# Editing a minibinder against an HU domain-containing protein

The target is an HU domain-containing protein from Cytophagales.

Target sequence: MAIKFSVSARKNPRDPNSDYKYYPQPQSSGESDFKSLARKIQRNTGQNYPDVVGVLAALEDILPEELQQGLIVRFGALGSFYTTFKTTPSDTPEAVSSKNIEELRIRFRPDADLLSRVNTESAFEKVEGLATGEEEDDGEEAPTL

Starting binder: SSDDRAVDLFRKAARILLKLDSELGANIAIIFFRAYARRSPELKRRLIRTGFEAAEEFDNEELRRFMEEEAQ

Backbone model:
Amino acid sequence: MAIKFSVSARKNPRDPNSDYKYYPQPQSSGESDFKSLARKIQRNTGQNYPDVVGVLAALEDILPEELQQGLIVRFGALGSFYTTFKTTPSDTPEAVSSKNIEELRIRFRPDADLLSRVNTESAFEKVEGLATGEEEDDGEEAPTL
Amino acid sequence: SSDDRAVDLFRKAARILLKLDSELGANIAIIFFRAYARRSPELKRRLIRTGFEAAEEFDNEELRRFMEEEAQ
């Protein structure tokens, strides 16, 4: 199975008179959910399926609690979860307070080895479809579907 | 009790994940430990005991060292 992509047509937002440029857009092949993951863990460990589900569910509760403590949550060789701020400025350092924090955002930073392996070992498959939209500044595409 | 459930979940997480992978299992067991140990000193002591049992069962040095430090 391969990572699927379709064609996306976009204009440069800095030049509205530019011609369309064409980019690959990721297309999802579906989802892998906790039930599917729990079955795989059960097969690999021989552990009781309800216990595996219970552990995964407990982890879902723990993650937000750890992030609320201001912690970086490291998942071994997978990567780390952390928070960032969406902020507004103040004119002086003394005027900065928690009111300058508009929103917490949760980010995941993959471990370098995981990221390298996925980039090196993936195959790609072009699928039918054409979409239009505005060009993203960072050039990053999120899966559709 | 709520504490009994926390000890049970910690034990299961350690046993399941240490069997899957020793480094990942130790790291996630430590995450479970820290989250639950904050609740009370009594629960922390129970979790330390349970953590030593899991570390011995799987011969996991990282988890054993972590529990030794927490027991000081």
């Amino acid at each position: 199975m391969a990572i699927k992509f379709s064609v996306s047509a976009r204009k440069n937002p800095r030049d509205p008179n530019s011609d369309y440029k064409y980019y690959p857009q990721p297309q999802s092949s579906g989802e892998s959910d906790f039930k599917s993951l729990a079955r795989k863990i059960q097969r690999n460990t021989g552990q009781n399926y309800p216990d595996v589900v219970g552990v995964l569910a407990a982890l879902e509760d723990i993650l937000p609690e750890e992030l609320q403590q201001g912690l970086i949550v490291r998942f071994g060789a997978l990567g780390s979860f952390y928070t960032t701020f969406k902020t507004t400025p103040s004119d002086t350092p003394e005027a900065v307070s928690s009111k300058n924090i508009e929103e917490l955002r949760i980010r995941f930073r993959p471990d370098a080895d995981l990221l390298s392996r996925v980039n090196t070992e993936s195959a790609f498959e072009k699928v039918e479809g054409l979409a239009t939209g505005e060009e993203e500044d960072d050039g990053e595409e999120a899966p559709t579907l | 009790s709520s504490d009994d459930r926390a000890v049970d979940l910690f034990r299961k997480a350690a046993r399941i994940l240490l069997k899957l992978d020793s480094e990942l299992g130790a790291n996630i067991a430590i995450i479970f430990f820290r989250a639950y140990a904050r609740r009370s000193p009594e629960l922390k002591r129970r979790l330390i005991r349970t953590g030593f049992e899991a570390a011995e069962e799987f011969d996991n040095e990282e988890l054993r060292r972590f529990m030794e430090e927490e027991a000081q």

All structures and binding effects described here are computed predictions, and none has been measured.

## Design 1: I16V/I31M/F32L

With I16V/I31M/F32L, predicted binding is far weaker than for the starting binder, which remains the current lead. There, I16 on helix 1 sits against target Q47, D51 and V52. On helix 2, I31 meets target V73 and F75, while F32 covers target V55, A58, L59 and I62. Shrinking I16 and F32 may loosen this packing, but the variant has no reliable pose to check.

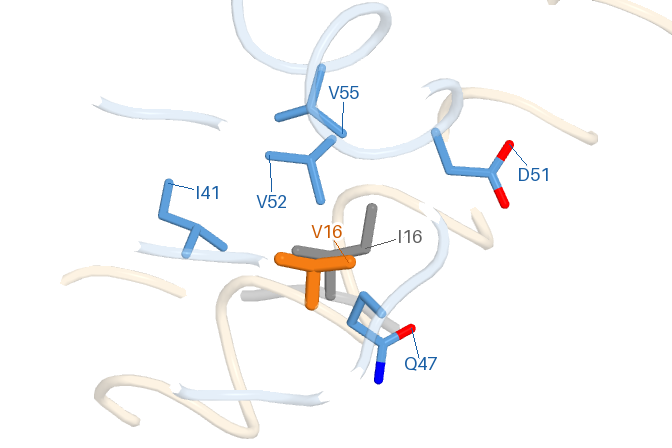
I16V beside target I41, Q47, D51, V52 and V55, with the old side chain gray, the new one orange and target residues blue. The close-ups each come from a single predicted structure, whose polar contacts are dashed; the text counts only contacts that most of the models share.

## Design 2: I16R/I31L/R38K

I16R/I31L/R38K is predicted to bind much worse than the current lead. Arginine brings a long, charged side chain to I16's packing site, and lysine shortens the helix 2 residue that forms a salt bridge with target E66. Either could hurt, as could reshaping I31, but the new contacts are uncertain.

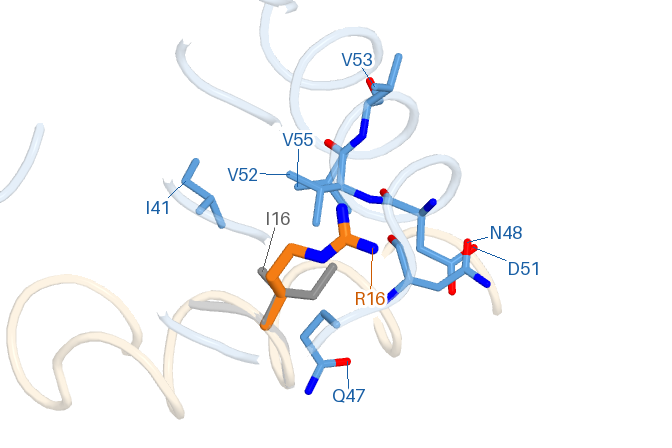
I16R overlaid on the earlier pose, near target Q47, D51, V52 and V55.

## Design 3: L9I/A13I/L24I

Predicted binding is sharply reduced by L9I/A13I/L24I. In the current lead, L9, A13 and L24 touch target A58, V55 and F75, respectively. All three stay hydrophobic, so shape is a plausible cause: isoleucine branches close to the backbone and needs more room than alanine.

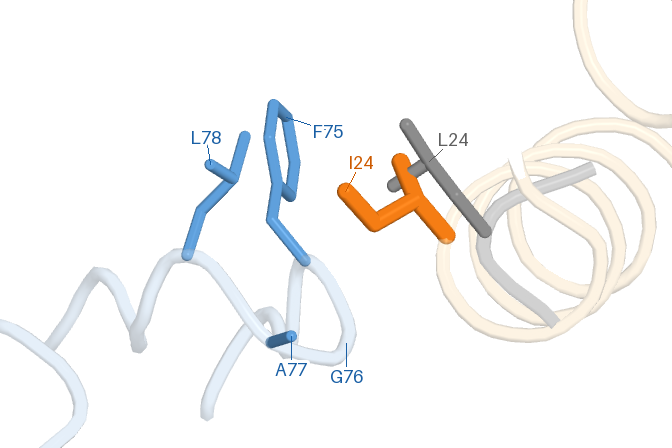
L24I next to target F75, G76, A77 and L78.

## Design 4: I16R/N27D/I28E

The I16R/N27D/I28E variant has far weaker predicted binding. On the current lead's helix 2, N27 hydrogen-bonds to target R74 and I28 rests on target L59. Burying charges in place of I16 and I28 is probably costly, though no edit is tested alone.

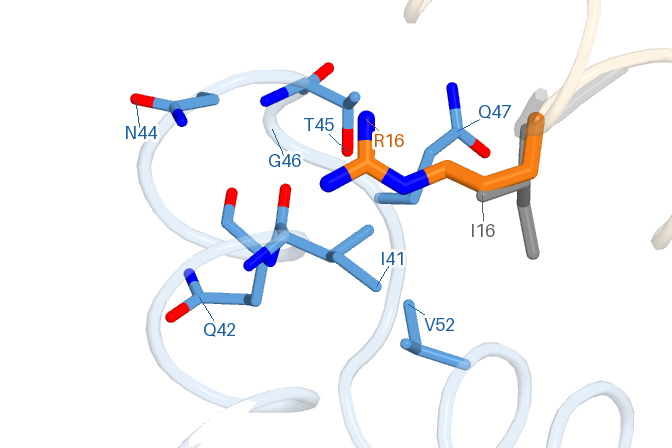
I16R placed on the earlier pose, with target I41, T45, Q47 and V52.

## Design 5: A13I/L17F/N27E

A13I/L17F/N27E greatly reduces predicted binding. Binder L17, on helix 1, has no consistent target contact to lose, whereas N27E alters the partner of target R74. A13I recurs from design 3, so crowding against target V55 is a suspect, but the modelled complex is too uncertain to confirm it.

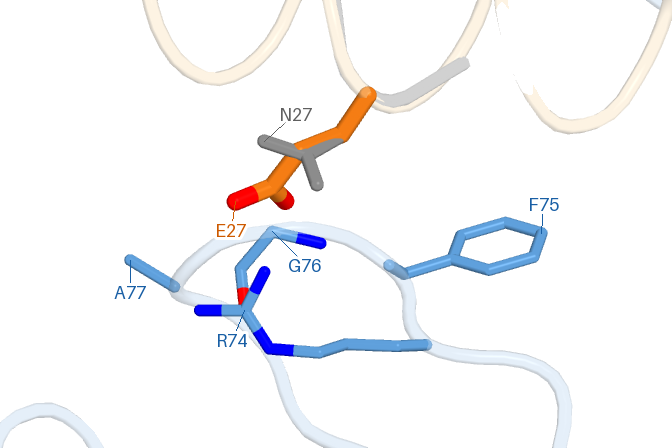
N27E superimposed on the earlier pose, beside target R74, F75, G76 and A77.

## Design 6: I16V/L17V/L20F

Predicted binding is much weaker with I16V/L17V/L20F. The current lead's L20 lies against target T45, close to the patch that I16 covers. Trimming two side chains while adding a ring may spoil the fit of helix 1, and valine is also a relatively poor helix former.

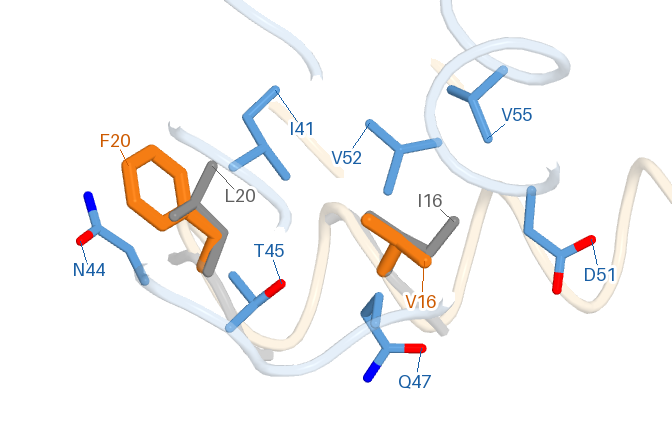
I16V and L20F among target I41, T45, Q47, D51 and V52.

## Design 7: L20A/I31L/K44R

L20A/I31L/K44R is predicted to bind worse, so the starting binder is still the current lead. Alanine at position 20 only grazes target T45, where leucine packed against it. Binder L31 keeps target V73 but trades F75 for E66, and binder N27 loses its hydrogen bond to target R74. Position 44, on binder helix 3, has no lasting target contact with either side chain, so the losses around positions 20, 27 and 31 are the likelier explanation.

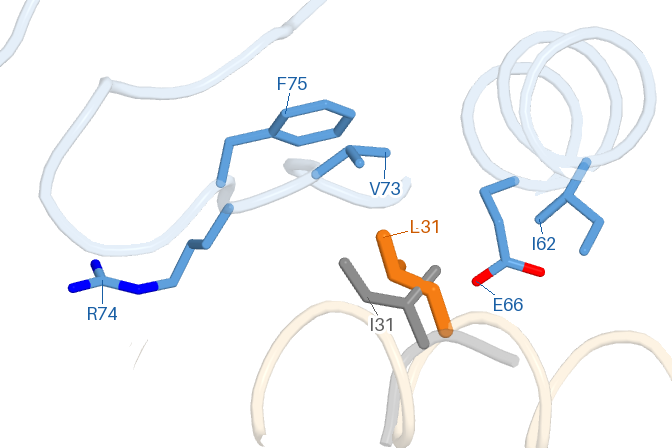
I31L with target I62, E66, V73, R74 and F75.

## Design 8: I16E/F32M/Y36I

Combining I16E/F32M/Y36I leaves predicted binding greatly reduced. Glutamate at binder position 16 would sit near target D51, which may repel it. Helix 2 also gives up the rings of F32 and Y36, both of which touch target I62 in the current lead.

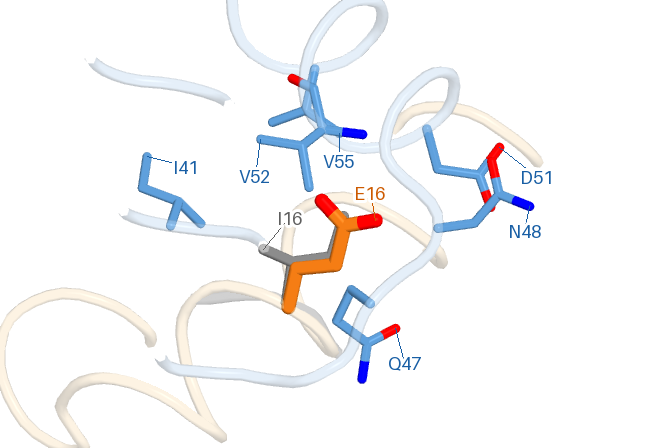
I16E overlaid on the earlier pose, near target Q47, N48, D51 and V52.

## Design 9: I16V/N27S/R38S

For I16V/N27S/R38S, predicted binding is far weaker. Every edit shortens a contacting side chain. Serine cannot reproduce binder R38's salt bridge to target E66 and may not reach target R74 from position 27, though the variant cannot be placed well enough to tell what is lost.

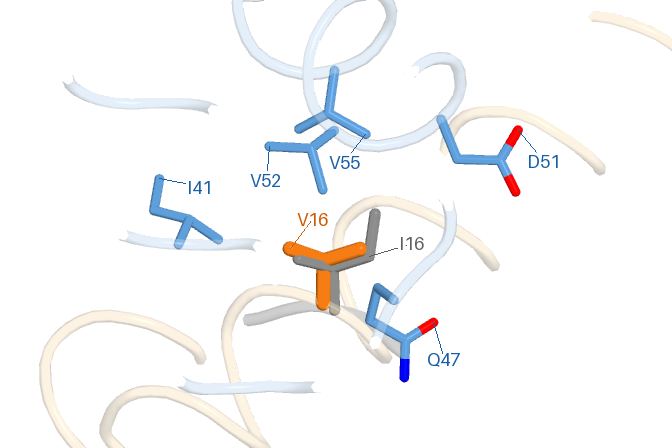
I16V and the surrounding target I41, Q47, D51, V52 and V55.

## Design 10: K12R/I16L/K19R

K12R/I16L/K19R is predicted to bind far worse. On the current lead's helix 1, K12 forms a salt bridge with target D51, and K19 hydrogen-bonds to the backbone of target T45. The edits preserve charge and hydrophobic character, so these contacts do not readily explain such a large drop.

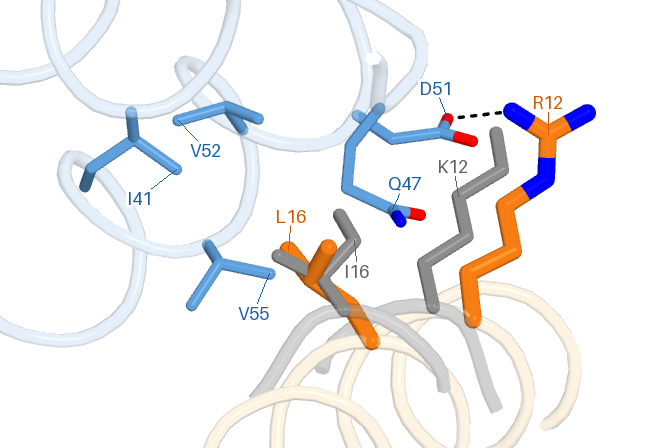
I16L and K12R near target Q47, D51, V52 and V55.

## Design 11: K12R/L24V/F32L

Predicted binding falls steeply with K12R/L24V/F32L. Binder R12 could in principle still pair with target D51. The other edits remove bulk facing target F75 and the helical patch from V55 to I62, which may leave those hydrophobic surfaces poorly covered.

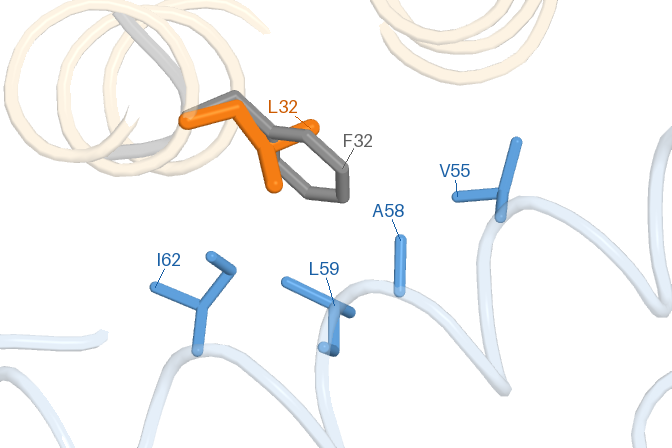
F32L facing target V55, A58, L59 and I62.

## Design 12: I16V/I31F/F32L

I16V/I31F/F32L gives much weaker predicted binding than the current lead. It differs from design 1 only at binder position 31, where isoleucine originally meets target V73 and F75. A ring there does not rescue the shared I16V/F32L pair, although its own effect is unknown.

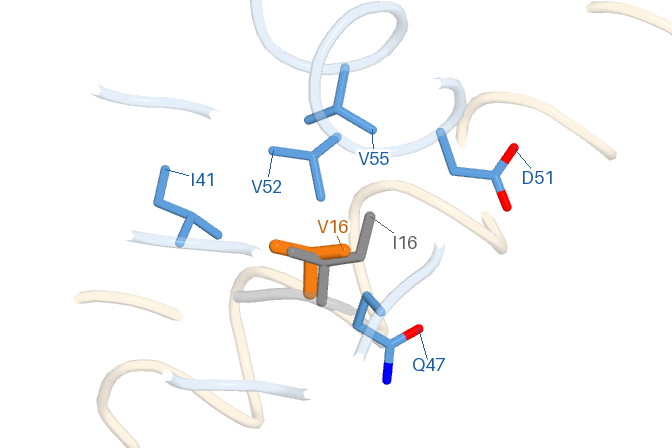
I16V placed on the earlier pose, beside target Q47, D51, V52 and V55.

## Design 13: A13E/K19V/A35W

With A13E/K19V/A35W, predicted binding is severely reduced. In the current lead, the small A13 and A35 sit against target V55 and I62, respectively, where a charge or a bulky ring may fit badly. Valine also lacks the amine that binder K19 offers to target T45.

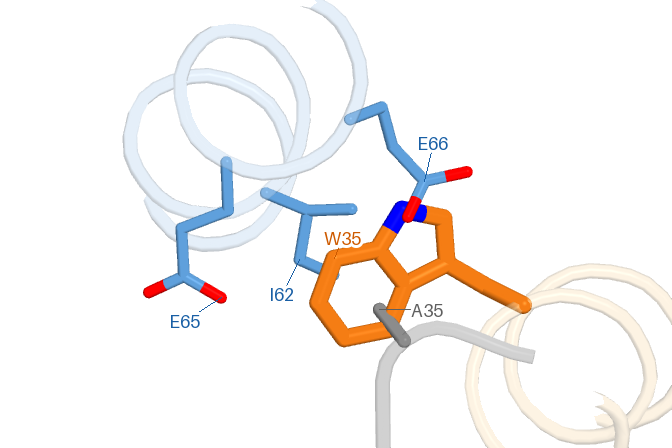
A35W alongside target I62, E65 and E66.

## Design 14: L9F/K12M/F32L

The L9F/K12M/F32L variant is predicted to bind much worse. It enlarges the residue touching target A58, removes the charge paired with target D51, and again replaces binder F32's ring. Every design containing F32L has fared badly, which casts suspicion on that edit without isolating it.

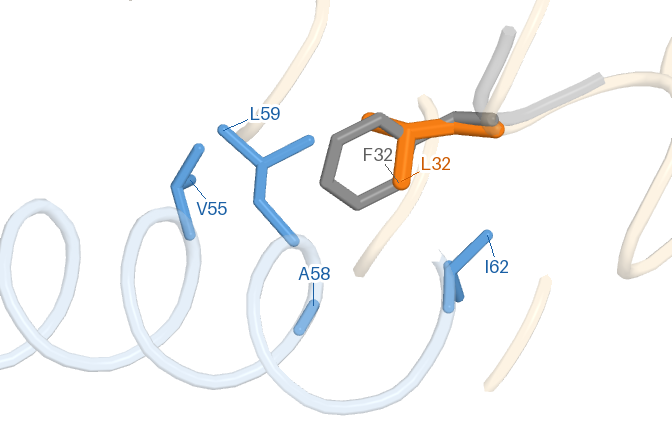
F32L next to target V55, A58, L59 and I62.

## Design 15: N27Y/A35R/Y36W

N27Y/A35R/Y36W makes predicted binding far weaker, and the starting binder remains the current lead. All three edits enlarge helix 2 side chains, one by target R74 and G76 and the others by target I62. Crowding is a reasonable guess, with no dependable pose to support it.

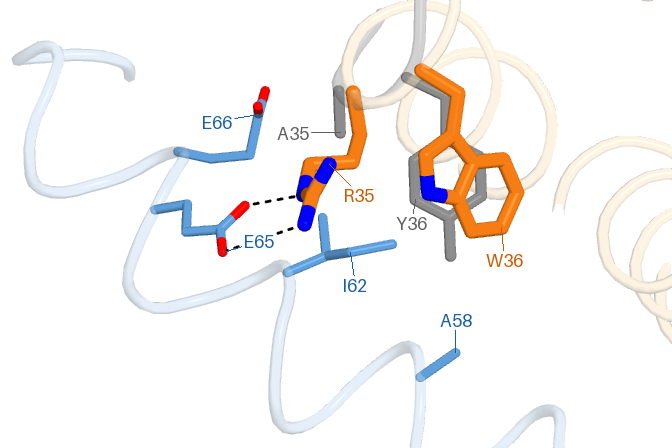
A35R and Y36W near target A58, I62, E65 and E66.

## Design 16: L9Q/K19M/I31M

Predicted binding is improved by L9Q/K19M/I31M, and this design becomes the current lead. Binder Q9 exchanges leucine's contact with target A58 for a hydrogen bond to the backbone of target G54. M19 gives up lysine's hydrogen bond but lies along target T45 and Q47. M31 keeps target V73, leaves F75 and reaches I62 and E66, perhaps because flexible methionine suits the space between the target's helix and strand.

Unedited residues adjust too. Binder L20 gains target I41, binder R34 forms a salt bridge with target E66, and binder N27 moves its hydrogen bond from target R74 to the G76 backbone. Packing is lost between binder N27 and target G76, and between binder Y36 and target I62. The gain belongs to the edits as a set, since I31M was also in design 1.

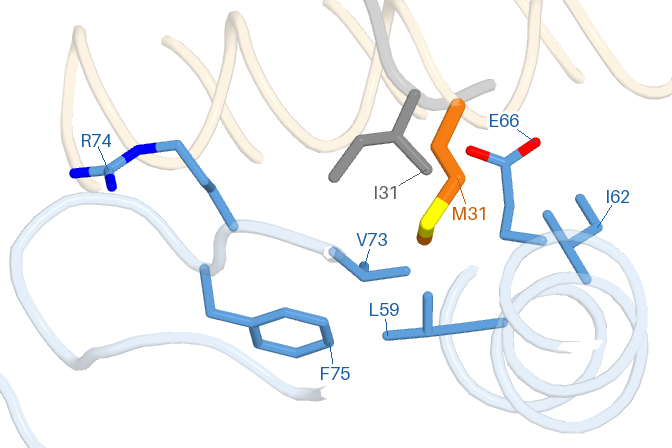
I31M among target L59, I62, E66, V73, R74 and F75.

## Design 17: M19L/F32M/R34M

Adding M19L/F32M/R34M to design 16 reduces predicted binding, so these edits are dropped. Binder L19 keeps methionine's contacts with target T45 and Q47. M32 retains target L59 and I62 but loses A58, while M34 loses both the salt bridge to target E66 and the contact with L71.

Elsewhere, binder E23 loses its salt bridge to target R74 and its contact with G76, and binder L24 leaves target F75. New contacts from binder Q9, M31 and Y36 to target A58, F75 and I62, respectively, apparently do not compensate. The missing ring and salt bridges are plausible causes.

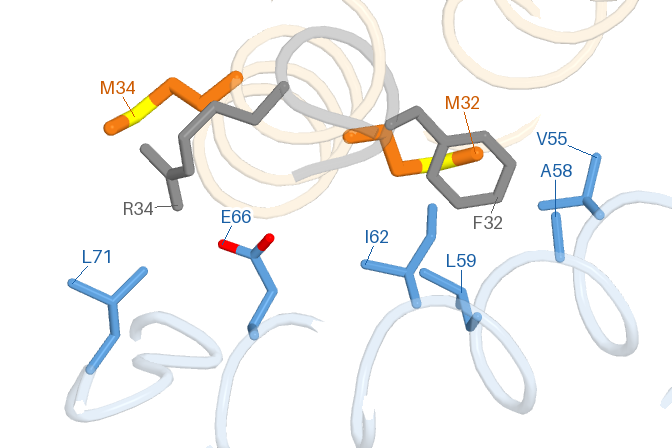
F32M and R34M with target A58, L59, I62, E66 and L71.

## Design 18: L17F/N27D/F66Y

L17F/N27D/F66Y is predicted to bind better than design 16, and all three edits are kept. Binder F17 packs against target V55, which leucine only brushed. D27 keeps asparagine's contact with target R74 and its hydrogen bond to the G76 backbone. Its negative charge may suit that arginine, though no salt bridge is modelled. Position 66, on binder helix 4, has no stable target contact before or after.

Binder I16 also gains target V55, and M31 adds target L59 and F75, so fuller hydrophobic packing may explain the result. L17F and N27D each appeared in an earlier design that fared far worse, a reminder that a failed combination does not condemn all its edits.

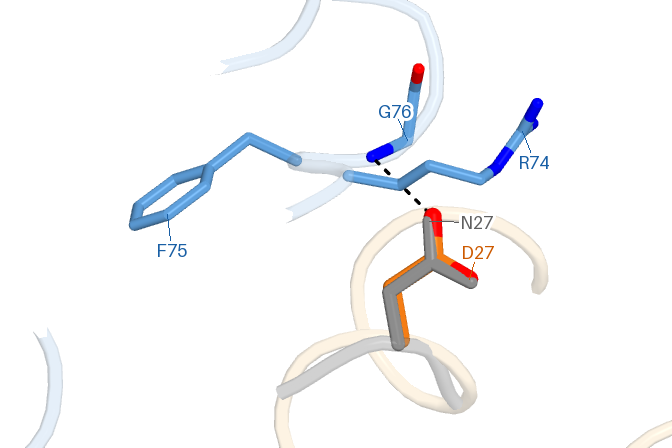
N27D beside target R74, F75 and G76.

## The final design

Design 18 is the best overall, carrying L9Q/L17F/K19M/N27D/I31M/F66Y. Its predicted binding is far stronger than the starting binder's, and its interface is modelled with confidence.

Final sequence: SSDDRAVDQFRKAARIFLMLDSELGADIAIMFFRAYARRSPELKRRLIRTGFEAAEEFDNEELRRYMEEEAQ

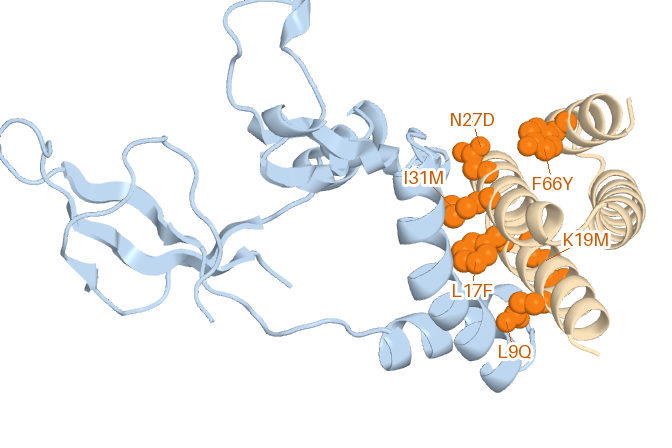
The whole final complex, with the target pale blue, the binder pale orange and side chains that differ from the start as orange spheres.

## What this target wants from a binder

The predictions favor a closely fitted hydrophobic face across binder helices 1 and 2. On helix 1, small A13, branched I16 and aromatic F17 gather around target V55, while the longer nonpolar M19 and L20 cover the area around target T45. On helix 2, aliphatic L24 and I28 meet target F75, flexible M31 spans the target's helix and strand, and aromatic F32 covers target V55, A58, L59 and I62. Small A35 and aromatic Y36 complete the cover of target I62.

Around that face, the predictions favor complementary polar groups: binder K12 opposite target D51, binder R34 and R38 opposite target E66, and a short hydrogen-bonding residue at position 27 for the target's G76 backbone.

They disfavor combinations that replace binder I16 or F32, shrink L20, put charge or bulk at A13 or A35, or remove the positive partners of target D51 and E66. Because every design changes three residues at once, these cautions are firmer for the combinations than for any single edit.